User: The target is plasmid replication protein RepB from Pseudomonas.

Target sequence: MAVDLSAMRQLFQEGELKSAMVVPVPMQLNAWELIAVCKDGSKEHMTIARSDRRKVYKSLKSVHADAARVGFTQVVIQVEALQVA

Starting minibinder: SSEIERTLKEIFDEFEKELKGSKEKDVDDIFSKYVLKVKKRFNIPPDQKIFITLPLNKFDFNSPGAAKRYIYAFFGLFVEAAAKFLKEREAQ

This is the structural model for those sequences.
């Protein structure tokens, strides 16, 4: 369910990853997570190094940079505009 | 349909003007502000998911101005996706 950058790069190089998704963190403005979709349909969340804790990106630039470092040439981005109270 | 495109063009022009005058640290907030503006203007539910495919190989992440170029391209793609969503909703 969750892998760090090094592990995700390894999965990409092995041809196990189909696509990348960038999704908003629920109820947090300008917060994103990176998800790799595997060939078998399962999902792997990007984590901080050597941890099961999901990595939260505070800019679109930073999450896209990590997706490129994994090896993806494109990402599918889920856009929502939840209001913050 | 032409009203949708005209209104989105007006919002895009407003976004572009604000983005040009902004600091790189503010670009994500500007993006969120204008996404919300589009959704409010057309009564799109705020939790309505709109999906955008962004090519990563067209961007140099390390060059000066990279954040503005990302946000400019990204909002343009969002407007295209929003236009498609709105036209499909109108045709129902």

Model: All structures and outcomes here are computed predictions, and real binding may differ.

User: Phe78, in the binder's third helix, rests against target Val79. How's binding affected by tryptophan in place of Phe78?

Model: Negatively, the prediction says. Tryptophan still meets target Val79, but binder Ile52 loses its contact there, so the larger ring may crowd its neighbours. The starting design remains the reference.

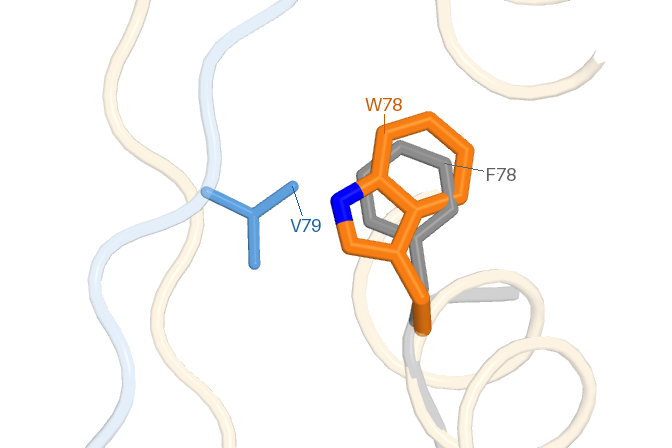
Tryptophan (orange) in place of binder Phe78 (gray), with target Val79 (blue). Here and below, any dashes link polar atoms that lie close in one sampled model; the discussion ignores those that don't recur across predictions.

User: Binder loop residue Lys49 touches target Gln78 and Glu80. What does asparagine in its place do to affinity?

Model: Lowers it, as modelled. Asparagine hydrogen-bonds to Gln78 but misses Glu80, and binder Lys39 leaves target Ala81. Lysine's reach and positive charge may better suit the nearby glutamate.

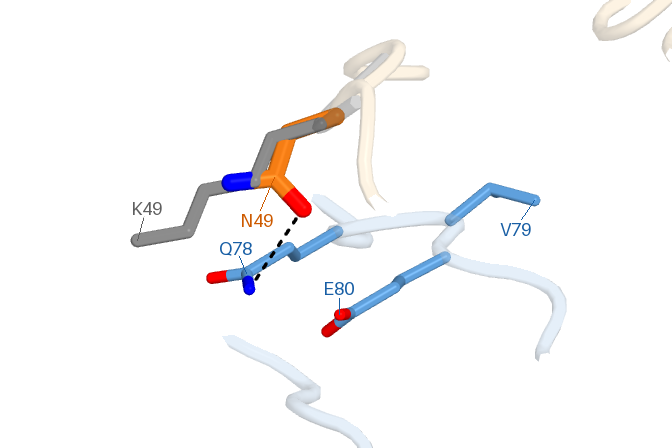
Asparagine in place of binder Lys49, with target Gln78, Val79 and Glu80.

User: Pro46, in the same loop, shares a backbone hydrogen bond with target Ala81. What's the verdict on lysine in its place?

Model: Neutral, with predicted binding about the same. Lysine keeps the bond and also leans on Ala81, to no evident benefit.

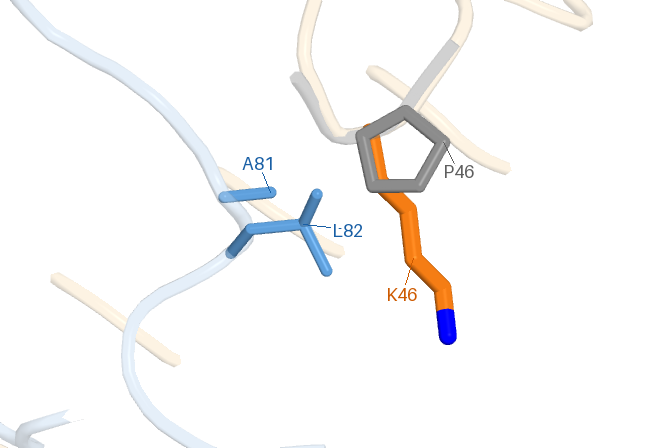
Lysine in place of binder Pro46, with target Ala81 and Leu82.

User: Tyr70, in the binder's third helix, contacts target Lys61. Is valine in its place an upgrade?

Model: Yes, a predicted upgrade, and this mutant becomes the reference. Valine meets target Leu60 instead, while binder Leu36 loses touch with target Ala81. A compact nonpolar side chain probably fits well against that leucine.

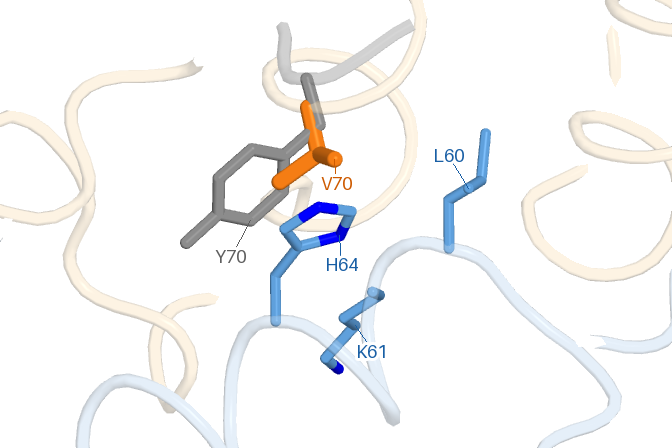
Valine in place of binder Tyr70, with target Leu60, Lys61 and His64.

User: A turn along that helix, Phe74 lies against target Leu60 and Ile77. How's binding affected by tyrosine in its place?

Model: Very negatively, in the prediction. Both contacts persist, and binder Ile52 gains one with target Ile77. The likely cost is pushing a polar hydroxyl into a tight, water-excluding patch.

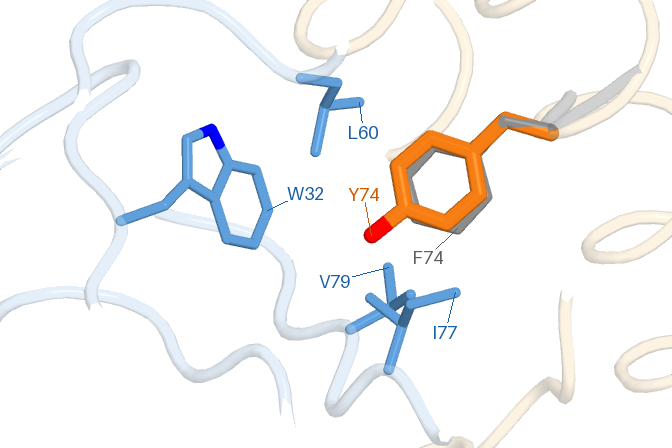
Tyrosine in place of binder Phe74, with target Trp32, Leu60, Ile77 and Val79.

User: In the current reference, binder Pro46 only grazes target Ala81 and Leu82. What does serine in its place do to affinity?

Model: Nothing meaningful; predicted affinity holds steady. Serine makes a backbone hydrogen bond with Ala81, which doesn't use its side chain. Proline stays.

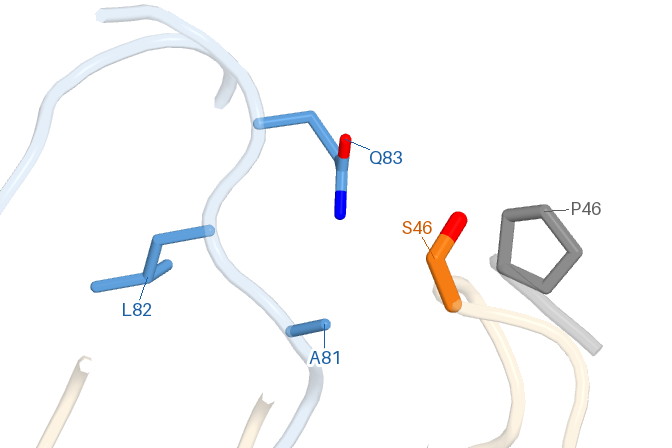
Serine in place of binder Pro46, with target Ala81, Leu82 and Gln83.

User: Phe51, on the binder's strand, covers target Val76 and Gln78. What's the verdict on aspartate in its place?

Model: Unfavourable, with weaker binding expected. Aspartate keeps only the Val76 contact, and binder Lys39 parts from target Ala81. A short, charged group is probably a poor substitute for a broad ring lying across the target's strand.

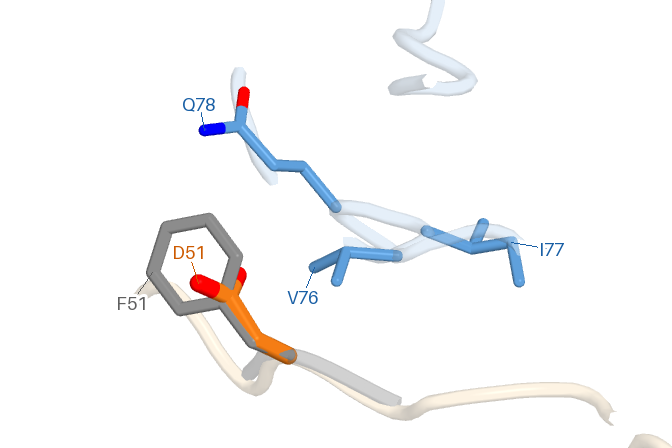
Aspartate in place of binder Phe51, with target Val76, Ile77 and Gln78.

User: Binder loop residue Gln48 just brushes target Val79 and Glu80. Is lysine in its place an upgrade?

Model: No, more of a sidegrade by prediction, so it isn't kept. Lysine is equally peripheral, and its charge apparently gains little from Glu80.

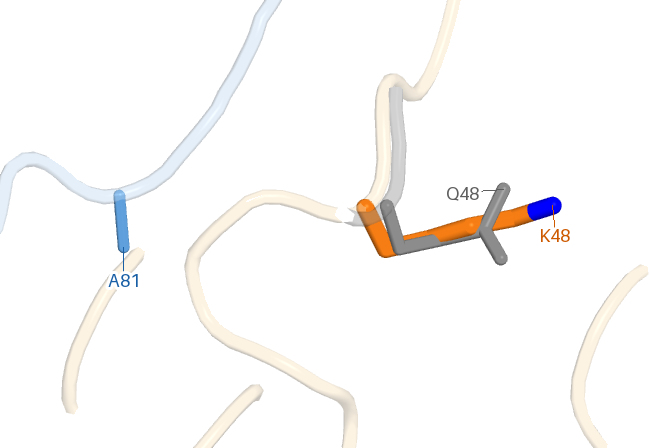
Lysine in place of binder Gln48, with target Ala81.

User: Binder Pro46 still skims target Ala81 and Leu82. How's binding affected by alanine in its place?

Model: It isn't, really, as computed. Alanine forms the backbone bond to Ala81, and binder Leu36 regains contact with that residue, but the reference stands. With lysine and serine also neutral, the side chain here seems to matter little.

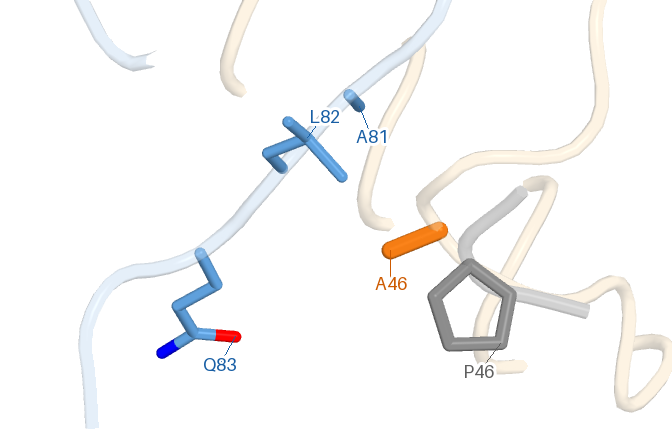
Alanine in place of binder Pro46, with target Ala81, Leu82 and Gln83.

User: Val35, in the binder's second helix, touches target Val79. What does tyrosine in its place do to affinity?

Model: Predicted affinity hardly moves, so valine stays. Tyrosine touches target Val79, Glu80 and Ala81 and hydrogen-bonds to the backbones of the latter two, while binder Ile52 reaches target Ile77. The new bonds may merely replace ones made with water.

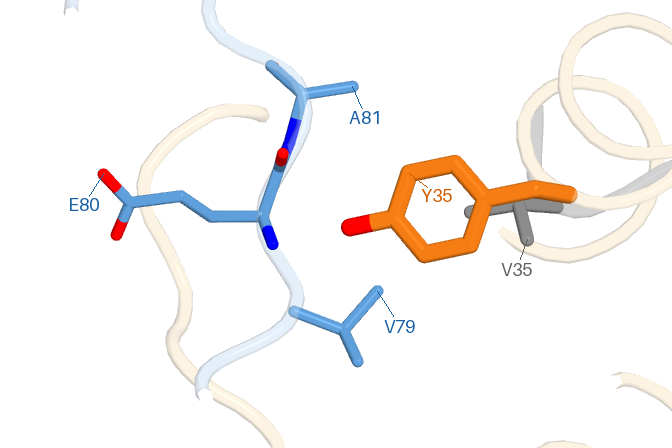
Tyrosine in place of binder Val35, with target Val79, Glu80 and Ala81.

User: Binder loop residue Leu56 nestles among target His64, Ala67, Ala68 and Phe72 through Val75, with a backbone hydrogen bond to Thr73. What's the verdict on phenylalanine in place of Leu56?

Model: Strongly unfavourable, with much weaker predicted binding. All those contacts survive, and binder Leu54 and Asn57 gain contacts with target Ile77 and Thr73, respectively. The contacts don't explain the drop, though a rigid ring may fit this pocket less comfortably than leucine.

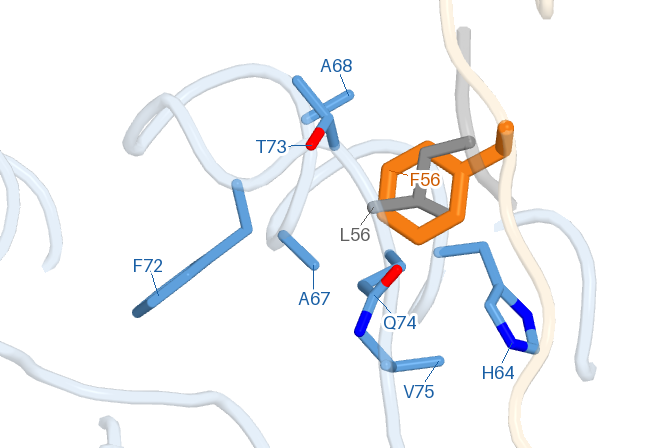
Phenylalanine in place of binder Leu56, with target His64, Ala67, Ala68 and Phe72 through Val75.

User: Back at binder Phe78, which sits on target Val79, is glutamine in its place an upgrade?

Model: No, a large predicted downgrade. Glutamine still reaches Val79, but its polar amide probably can't supply the hydrophobic packing of phenylalanine.

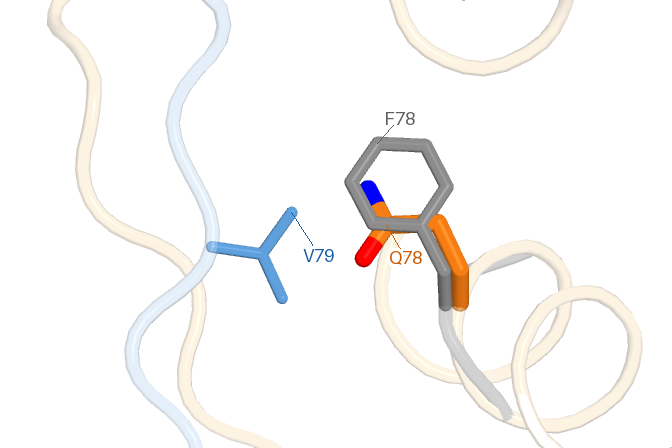
Glutamine in place of binder Phe78, with target Val79.

User: Asp28, in the binder's second helix, touches target Ser59 and hydrogen-bonds to the backbone of target Leu60. How's binding affected by histidine in place of Asp28?

Model: Negatively, by a wide predicted margin. Histidine keeps both interactions and adds packing against target Asn30, Trp32 and Leu60. Other contacts shift, with binder Phe31 losing target Leu60 and binder Phe61 trading target Ala65 for Lys61. A small, negative side chain may suit the start of the target's helix better than a bulky ring.

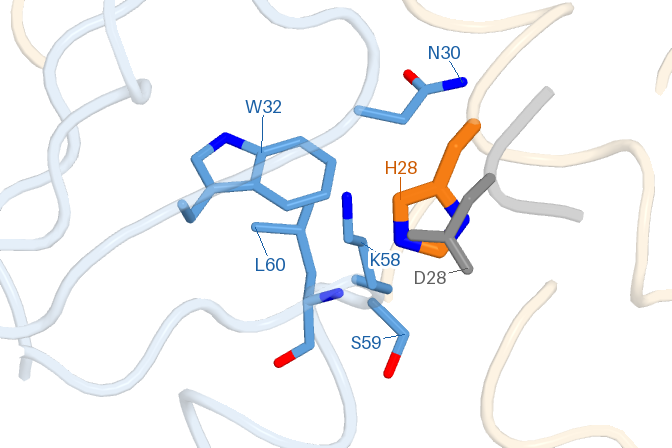
Histidine in place of binder Asp28, with target Asn30, Trp32, Ser59 and Leu60.

User: With Val70 now in the reference and binder Phe78 still against target Val79, what does tryptophan in place of Phe78 do to affinity?

Model: Lowers it again, in the prediction. The Val79 contact remains, so the cause is uncertain. Taken with glutamine, the result suggests that both size and nonpolar character matter here.

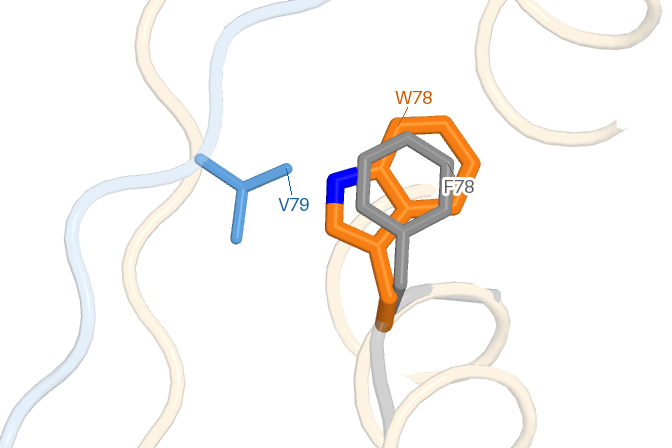
Tryptophan in place of binder Phe78, with target Val79.

User: Lys39, in the binder's second helix, contacts target Ala81. What's the verdict on phenylalanine in its place?

Model: Favourable: predicted binding improves, and the mutation joins Val70 in the reference. The ring lies against target Glu80 and Ala81, plausibly giving that loop a broader, firmer surface than flexible lysine does. Elsewhere, binder Ile52 picks up target Ile77, and binder Lys49 lets go of target Glu80.

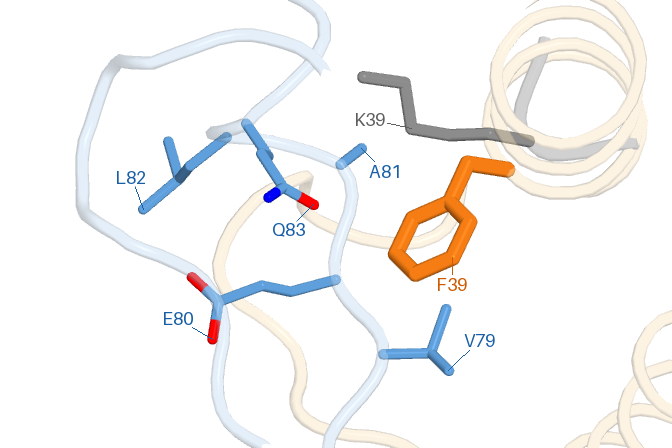
Phenylalanine in place of binder Lys39, with target Val79 through Gln83.

User: Binder Phe74 now touches target Leu60, His64 and Ile77. Is isoleucine in its place an upgrade?

Model: Yes, an upgrade as modelled, and it is carried forward. Isoleucine keeps Leu60 and Ile77 but gives up His64, while binder Leu54 gains target Ile77. Given how poorly tyrosine fares, a smaller, wholly nonpolar side chain may let this patch close more snugly.

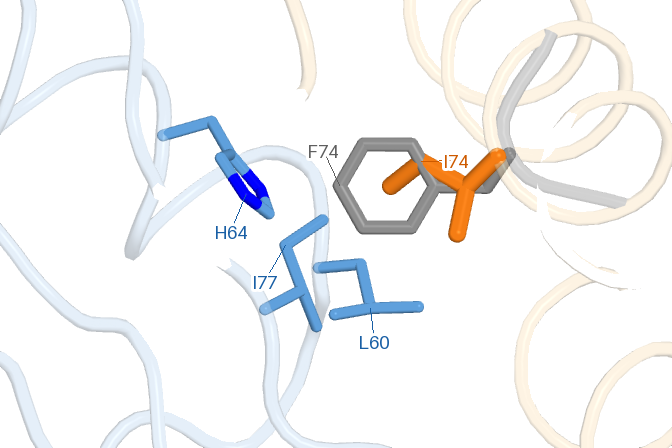
Isoleucine in place of binder Phe74, with target Leu60, His64 and Ile77.

User: Which design comes out best overall?

Model: The one with valine in place of Tyr70, phenylalanine in place of Lys39 and isoleucine in place of Phe74. It is predicted to bind far better than the start, and its interface is modelled with confidence.

Its sequence: SSEIERTLKEIFDEFEKELKGSKEKDVDDIFSKYVLKVFKRFNIPPDQKIFITLPLNKFDFNSPGAAKRVIYAIFGLFVEAAAKFLKEREAQ

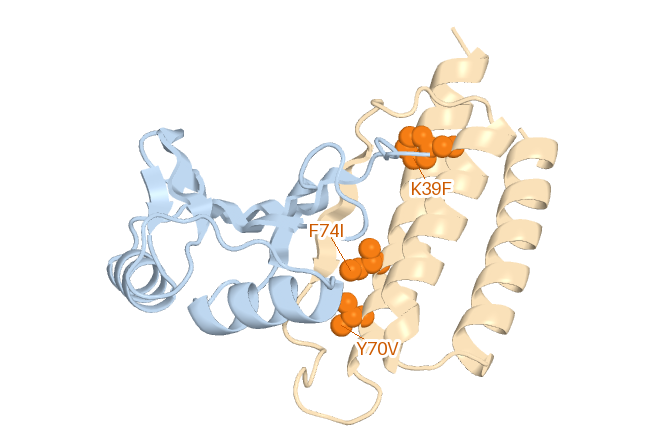
The whole final complex, with the target pale blue, the binder pale orange and the side chains that differ from the start as orange spheres.

User: What does this target want from a binder?

Model: The predictions favour a binder strand whose Ile50, Ile52 and Leu54 pair through their backbones with target Val79, Ile77 and Val75, surrounded by well-fitted nonpolar side chains. On the binder, that means compact Val70 and Ile74 against target Leu60, leucine in the pocket at position 56, and phenylalanine at 39, 51 and 78. They also favour keeping binder Asp28 by the start of the target's helix and binder Lys49 beside target Gln78.

They disfavour extra bulk at binder positions 28, 56 and 78, and added polarity at 51, 74 and 78. The mutations at 35, 46 and 48 make little difference. Throughout, a side chain's shape and chemistry appear to count for more than how many target residues it reaches.